Nanobody variants against a Bacillota inorganic diphosphatase

A histidine on a beta strand marks this site on the Bacillota inorganic diphosphatase, with a tryptophan, aliphatic side chains and several lysines nearby. The binder is a nanobody (VHH). All structures and binding outcomes here are computational estimates, and none has been measured.

Target sequence: MTSKQSIQKTQLSKTKKHTLKVTIDRPIGYTDKFGNVYPLNYGFVEGVIGGDGEEQDVYVLSRKISEPIDTFQGDLIAVITRNDDVEDKWVVAAPNENFTIEEIREKVHFIEQYFDSEIKLI

Starting nanobody: EVKLVESGGGLVQPGGSLRLSCAASGFTSDFLNMGWYRQTPGKQRDLVADIILEGNIIYGDSVKGRFTISRDNTKNTVYLQMNSLKPEDTAVYYCAAQDEDDDDTDYWGQGTQVTVSS

Folding the sequences together gives this model.
Amino acid sequence: MTSKQSIQKTQLSKTKKHTLKVTIDRPIGYTDKFGNVYPLNYGFVEGVIGGDGEEQDVYVLSRKISEPIDTFQGDLIAVITRNDDVEDKWVVAAPNENFTIEEIREKVHFIEQYFDSEIKLI
Amino acid sequence: EVKLVESGGGLVQPGGSLRLSCAASGFTSDFLNMGWYRQTPGKQRDLVADIILEGNIIYGDSVKGRFTISRDNTKNTVYLQMNSLKPEDTAVYYCAAQDEDDDDTDYWGQGTQVTVSS
């Protein structure tokens, strides 16, 4: 049973949402120093995560946005952990858009192919 | 079987502090996430704070800088330190956890009332 959304409570209105504001610093078309051209908008979560964290890097996924943007607001849908790196990467998508693990993997492959990483849905 | 038990709720004046605790029992594995949500009558349950995976923390916008979540690694217990409380923080606070081995199952406590009023 992978990636299926099945959270429903009979007594309480349940909402499991981690809505985040993302500042884009590597928009679609950005070319990094290794020659990778970014096919998606990439940035960081605005706001400080308590004393435990700093800027959290984020891949932005959207089926409707195909142009470079400056900011994005959406829901955390996945975390990418890297076994060979100390930092996780987050995946944020618009609240009305669903992505499977396979779709996420394909979208982030342009960078994540260089790391030993694992995708966990939230 | 899995149980989550909240404690620490109550009545407090604006500007005051409370510390909530959530003790988990009946588990044989780690949790993917463990945190706090709150609900006011007539509204959907809102995120307060959640520790996801191995220490990534997310706060709701309205509590950033005032609330602090922490986890005792040895006791399967999560805490919420609530400072500078406001009347709009009045709600039932629920502890929630997601089992690392079952990504479709969330566990919820029964909730503890926090009331911020003069």

Numbering is sequential along each chain and follows no antibody scheme. Every substitution is in the nanobody, and each variant is built from and compared with the template, the best design up to that point. At the start, nanobody L47, D50 and I58 gather around target H18.

D50E+I52V+D104P alters D50 in CDR2, which hydrogen-bonds to target H18, the nearby I52, which grazes target H18, L76, V79 and I122, and D104 in CDR3, which skims target M1 and S6. The variant scores below the template and has no reliable placement on the target. The longer glutamate may misalign the bond to the histidine, though the other substitutions could also be responsible.

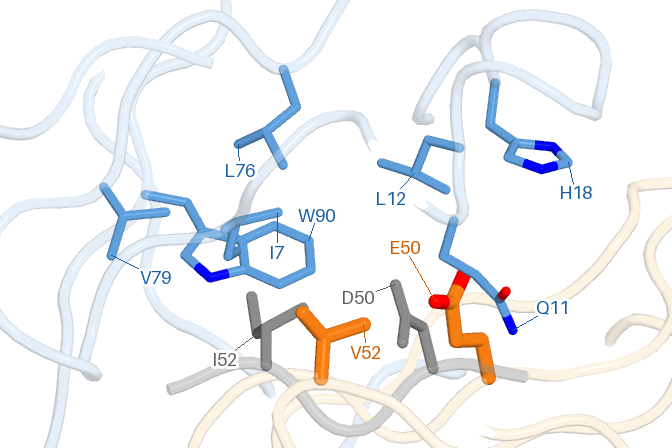
D50E and I52V near target H18, L76, V79 and W90, with old side chains gray, new ones orange and target residues blue. Here and below, any dashes link polar atoms that lie close in one sampled model; the text follows the consensus of the predictions, so the two can differ.

In D50S+N56D+D106E, D50 changes along with N56, which hydrogen-bonds to target D88 and rests on W90, and D106 in CDR3, which lies against target K14. The calculation disfavors the set and leaves its position uncertain. Serine may be too short to reach target H18, and the new aspartate could repel target D88.

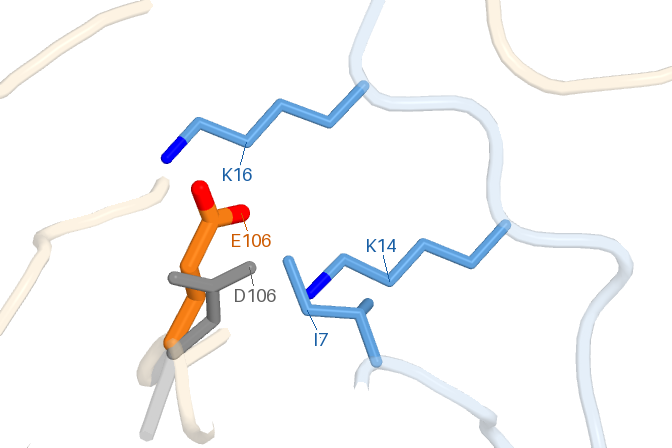
D106E overlaid on the template's pose, beside target I7, K14 and K16.

L32N+D106K replaces the CDR1 leucine that leans on target K120 and reverses the charge next to target K14. By the model, this variant is less likely to bind, and no clear binding geometry emerges. Asparagine may be a poor partner for the hydrocarbon stem of a lysine, but the charge reversal could matter as well.

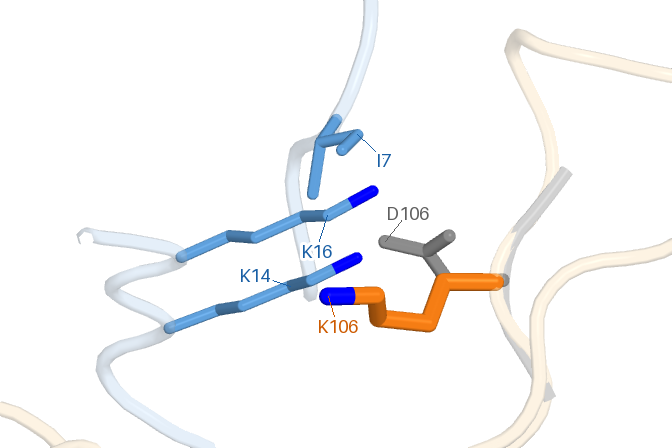
D106K superimposed on the template's pose, with target I7, K14 and K16.

Q98F+D106S changes two CDR3 residues, Q98 in faint contact with target K16 and D106 against target K14. The modelled interaction gets weaker. The new contacts cannot be assigned, though removing an amide and an acid may leave the target's lysines with fewer polar partners.

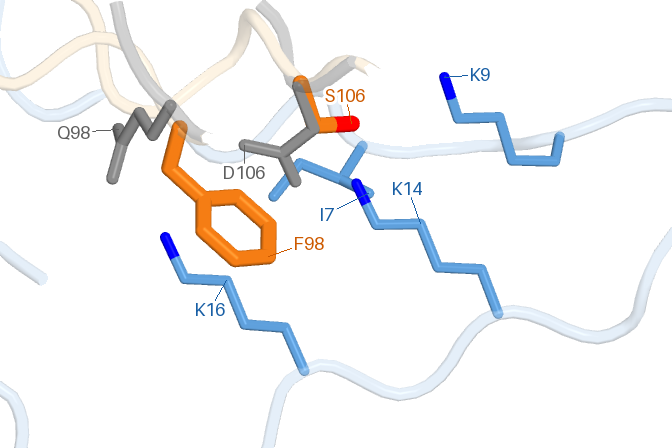
Q98F and D106S laid onto the template's pose, near target K9, K14 and K16.

D106Y alone puts an aromatic ring in place of the aspartate beside target K14. It is expected to reduce affinity, and the model finds no dependable pose. In this template, a small acid seems to suit the lysine-rich stretch better than a bulky neutral ring.

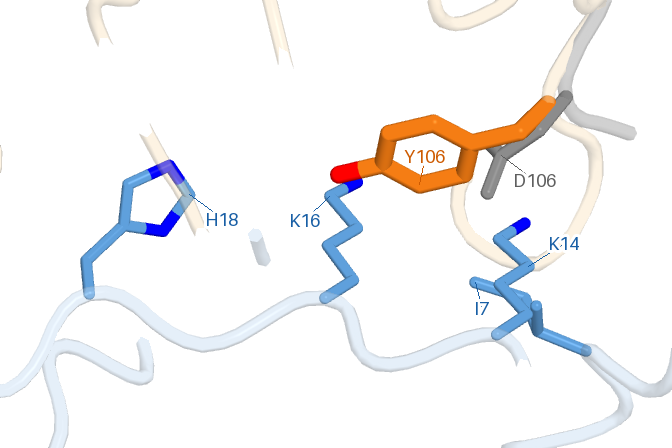
D106Y overlaid on the template's pose, with target K14, K16 and H18.

I58A trims the CDR2 isoleucine that sits against target H18 and W90. It scores below the template, with no settled placement. Alanine probably cannot cover those rings as the branched hydrocarbon does.

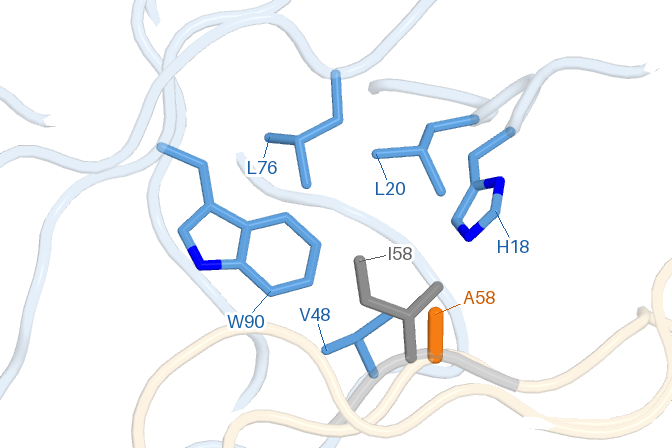
I58A among target H18, L20, V48, L76 and W90.

G55Y+Y59Q+D103G involves two CDR2 residues with no lasting target contact, and D103 in CDR3, which only brushes target M1. The calculation strongly favors the variant, and it becomes the template. Y55 lies on target G51 and hydrogen-bonds to D88, while Q59 has no steady partner and G103 grazes target L121. Elsewhere, nanobody L32, I52 and L53 gain packing on target I122, W90 and T81, respectively, and D106 leaves target K14 and forms a salt bridge with K16. Closer seating on the target's strands may explain the gain, but no single substitution can be credited.

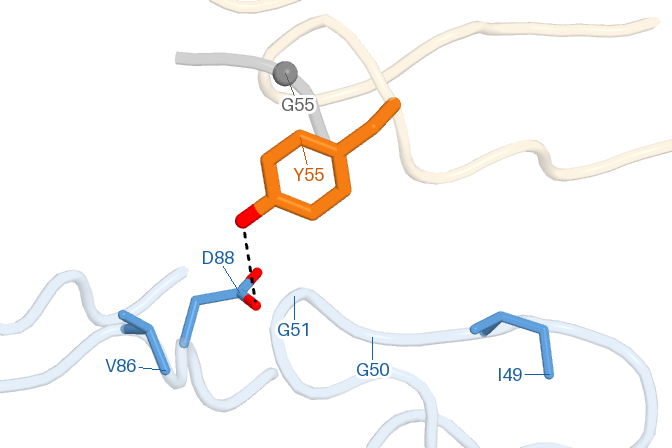
G55Y beside target I49, G50, G51, V86 and D88.

D104Q+D106R removes two CDR3 acids, D104 in light contact with target K9 and D106 paired with target K16. The modelled interaction gets weaker. Q104 and R106 make backbone-to-backbone hydrogen bonds with target L12 and T10, respectively. Target K16 now pairs with nanobody D46, losing its hydrogen bond to nanobody N33 and its packing with framework Y37 and W108. The new bonds apparently do not repay the disturbance around this lysine.

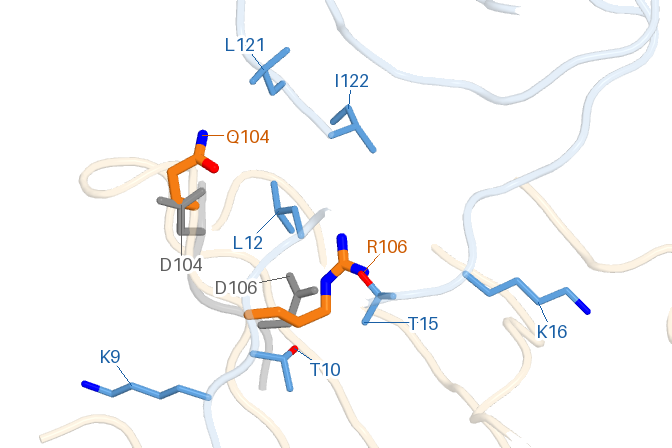
D104Q and D106R with target K9, T10, L12 and K16.

In N33Y+Y55Q+I58N, the outgoing N33 hydrogen-bonds to target K16, Y55 meets target G51 and D88, and I58 covers target H18, L20 and W90. By the model, the variant is much less likely to bind, and its orientation is unresolved. A polar residue at 58 may suit that patch poorly, in keeping with I58A, although its effect is not isolated.

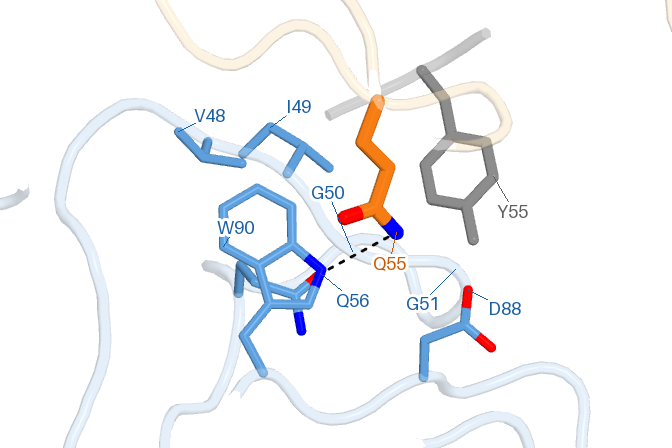
Y55Q near target V48, G51, Q56, D88 and W90.

I57L moves a methyl branch on a CDR2 residue that only just reaches target V48. It is expected to enhance affinity and is carried into the template. L57 settles against target H18 and L20, suggesting that leucine's shape fits better beside the histidine. Nanobody Y55 gains packing on target V48 and Q56, and trades its hydrogen bond to target D88 for one to Q56. The bond from nanobody Y37 to target H18 and the packing of L53 on target T81 are lost.

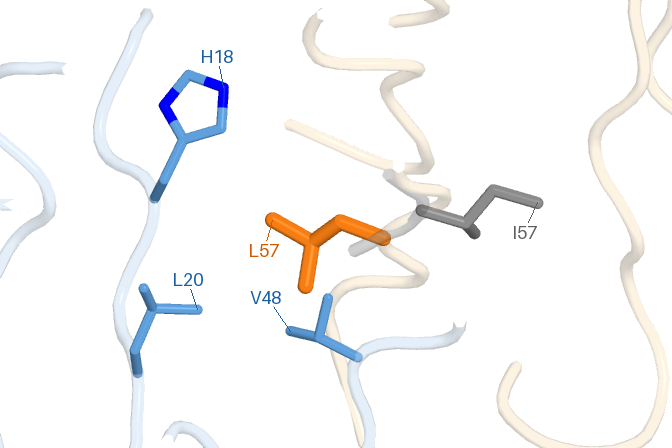
I57L with target H18, L20 and V48.

L32M+L57Q+T105L changes that leucine, now on target H18 and L20, together with L32, on target K120 and I122, and T105, which skims target K9. The variant scores far below the template, and the nanobody shifts on the target. M32 keeps the same partners and L105 rests on target K9, but Q57 only grazes target V48, and nanobody Y55 moves toward target G51 and V86. Lost hydrophobic contact at 57 is a likely contributor.

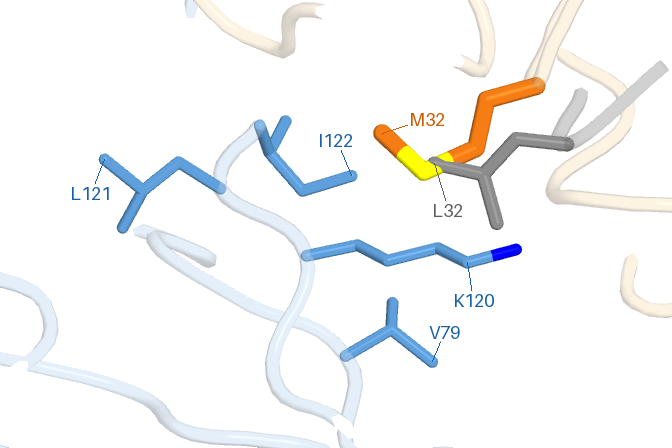
L32M beside target V79, K120, L121 and I122.

L53Q puts an amide in place of the CDR2 leucine lying against target D88. The calculation disfavors it, even though Q53 hydrogen-bonds to that aspartate. The bond may not cover the cost of stripping water from polar groups close to target V79 and W90.

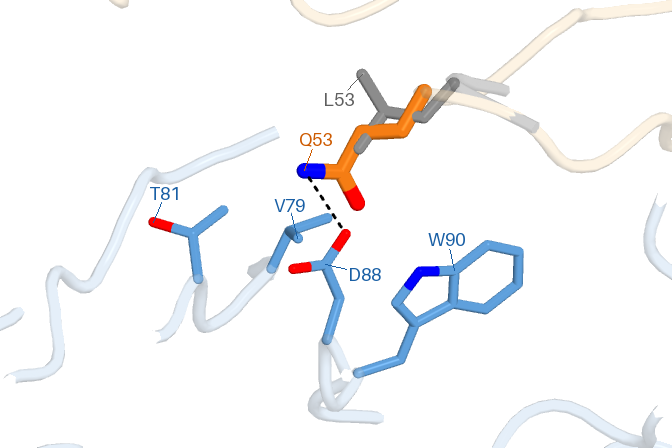
L53Q among target V79, T81, D88 and W90.

Q98M+D106W replaces Q98, which in this template hydrogen-bonds to target K16 and the L121 backbone and touches I122, and D106, the salt-bridge partner of target K16. The modelled interaction gets much weaker, with no trustworthy pose. The hydrophobic replacements probably cannot maintain these polar links.

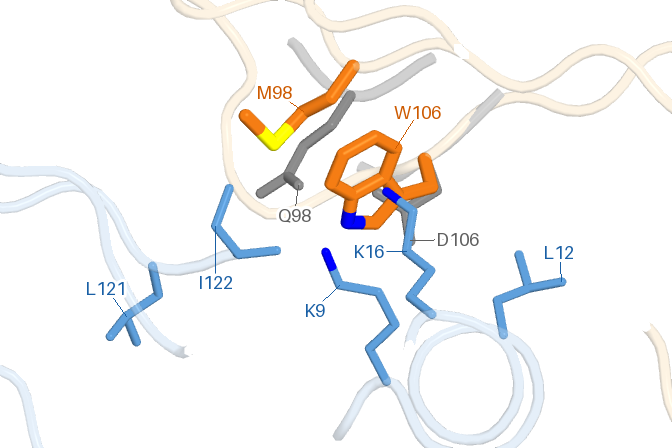
Q98M and D106W superimposed on the template's pose, near target K16, L121 and I122.

I52V+E100D shortens two side chains by a carbon each: I52, on target W90, and E100 in CDR3, which lies along target K120 and forms a salt bridge with it. The pair is expected to reduce affinity sharply. V52 still meets target W90 and adds L76, whereas D100 has no lasting contact. This suggests that the acid needs glutamate's reach, though a cost from valine cannot be excluded.

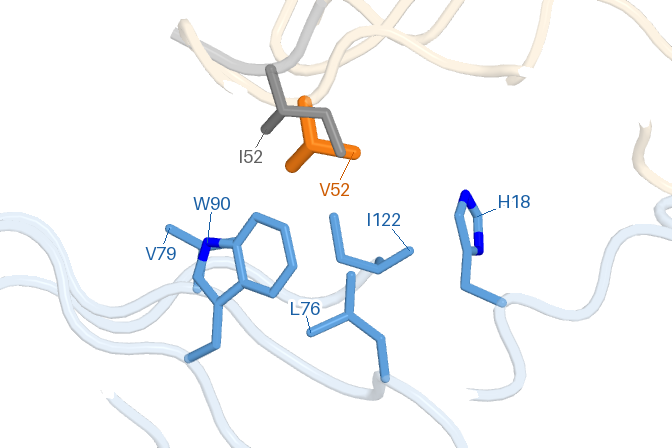
I52V with target H18, L76, V79, W90 and I122.

D50A+E100L+D104S removes the acids that engage target H18 and K120, along with D104, which has a backbone hydrogen bond with target K9. The variant scores far below the template and cannot be placed with confidence. Alanine and leucine side chains form neither hydrogen bonds nor salt bridges, which plausibly accounts for much of the drop.

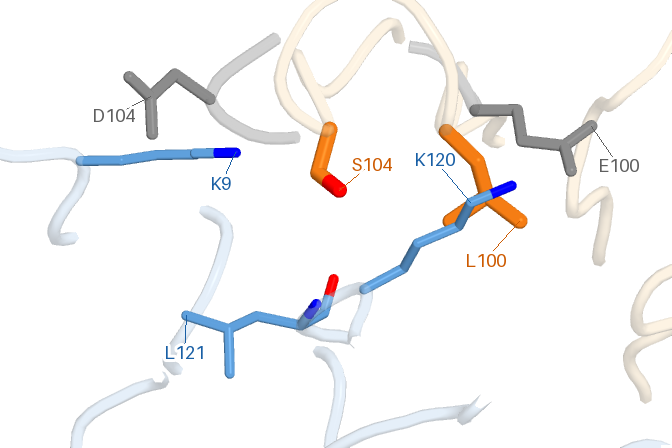
E100L and D104S laid onto the template's pose, with target K9, K120 and L121.

L32W+E100Q enlarges the residue on target K120 and I122 and neutralizes the glutamate paired with that lysine. The calculation strongly disfavors it and gives no well-defined complex. Tryptophan may crowd the target's C-terminal end, and glutamine would give up the charge attraction.

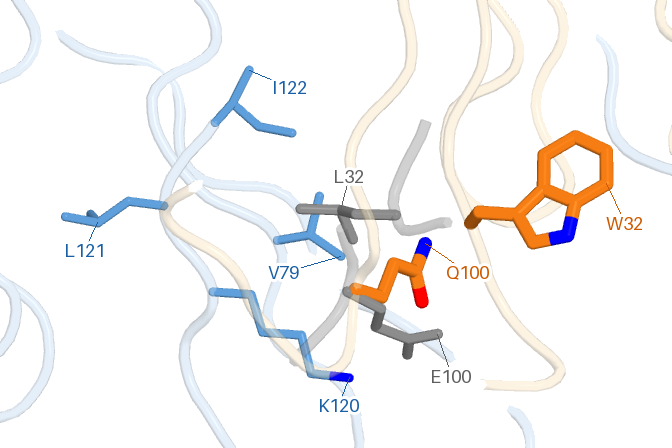
L32W and E100Q overlaid on the template's pose, beside target V79, K120 and I122.

Y55G+D106R removes the tyrosine spread over target V48, I49, G50, Q56 and W90, and reverses the charge of the aspartate paired with target K16. By the model, the variant is more likely to bind, and both substitutions are kept. G55 makes only glancing contact, R106 rests on target L12, nanobody I52 gains target L76, and L53 gains target V79 and T81. Glycine may let CDR2 sit closer to the strands, while arginine's long stem can suit a leucine. D106R was disfavored alongside D104Q in an earlier template, so its value may depend on context, and neither substitution is tested alone.

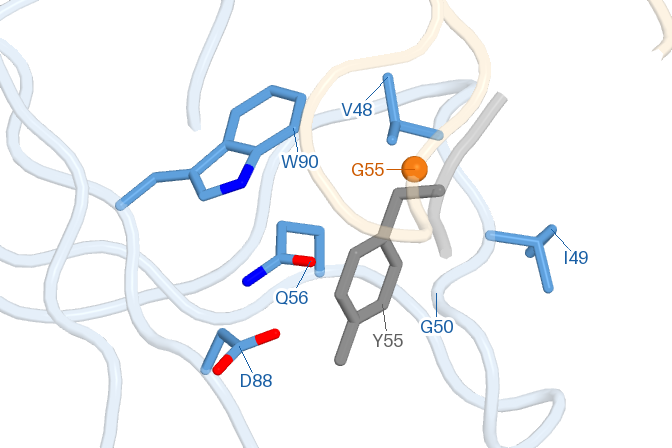
Y55G near target V48, I49, G50, Q56 and W90.

L32A+E54G cuts back L32, now against target V79, K120 and I122, and E54 in CDR2, which lies on target G51. The modelled interaction gets much weaker, and the nanobody's position becomes uncertain. Lost packing at either residue could be the cause, as could extra flexibility from adjacent glycines at 54 and 55.

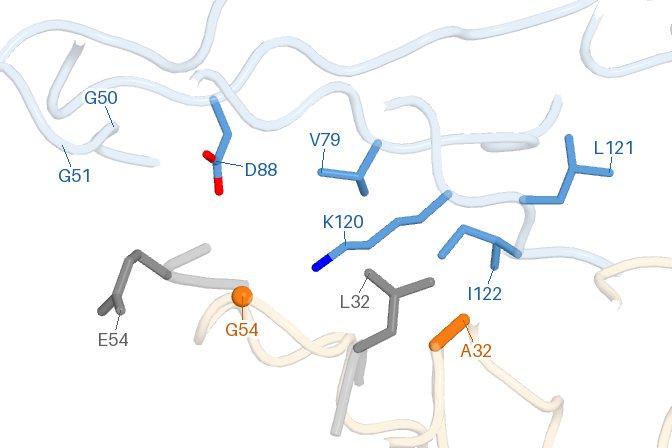
L32A and E54G with target G51, V79, K120 and I122.

The best design of the series is the Y55G+D106R variant, which has a confidently predicted interface and scores far above the starting nanobody. With position 55 back to glycine, it differs from the start by I57L+Y59Q+D103G+D106R.

Final nanobody: EVKLVESGGGLVQPGGSLRLSCAASGFTSDFLNMGWYRQTPGKQRDLVADIILEGNLIQGDSVKGRFTISRDNTKNTVYLQMNSLKPEDTAVYYCAAQDEDDGDTRYWGQGTQVTVSS

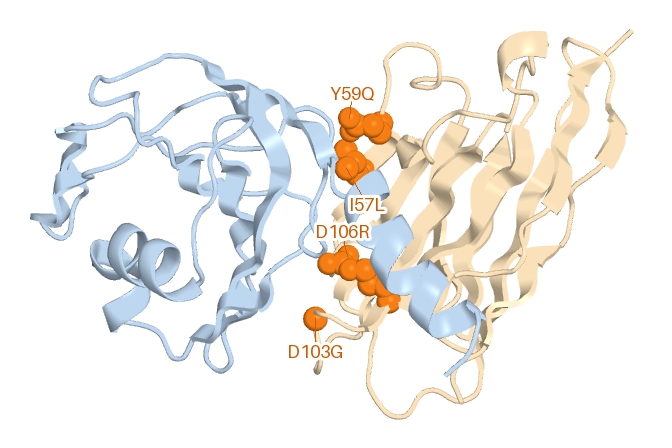
The final complex, with the target pale blue, the nanobody pale orange and side chains that differ from the start as orange spheres.

Against this target, the predictions favor a CDR2 that surrounds H18 with a short hydrogen-bonding acid at 50 and aliphatic side chains at 52 and 57. Single substitutions support leucine over isoleucine at 57, isoleucine over alanine at 58 in the starting design, and leucine over glutamine at 53, which faces target V79, T81 and D88. At the target's C-terminal end, they favor leucine at 32, a glutamate at 100 that reaches K120, and glutamine at 98 for the L121 backbone. These preferences, like the one at 50, rest on combined substitutions. Around the edge of the modelled site, nanobody Q59 bonds to the backbone of target T19, while R106 and framework Y37, Q44, R45 and W108 cover the target's helical stretch from Q11 to T15.

The predictions argue against making the aliphatic positions small or polar, shortening or neutralizing the acid at 100, and placing aromatic rings at 106. They do not require a large side chain at 55, and a new hydrogen bond is not by itself a reason to give up a well-fitted hydrophobic residue.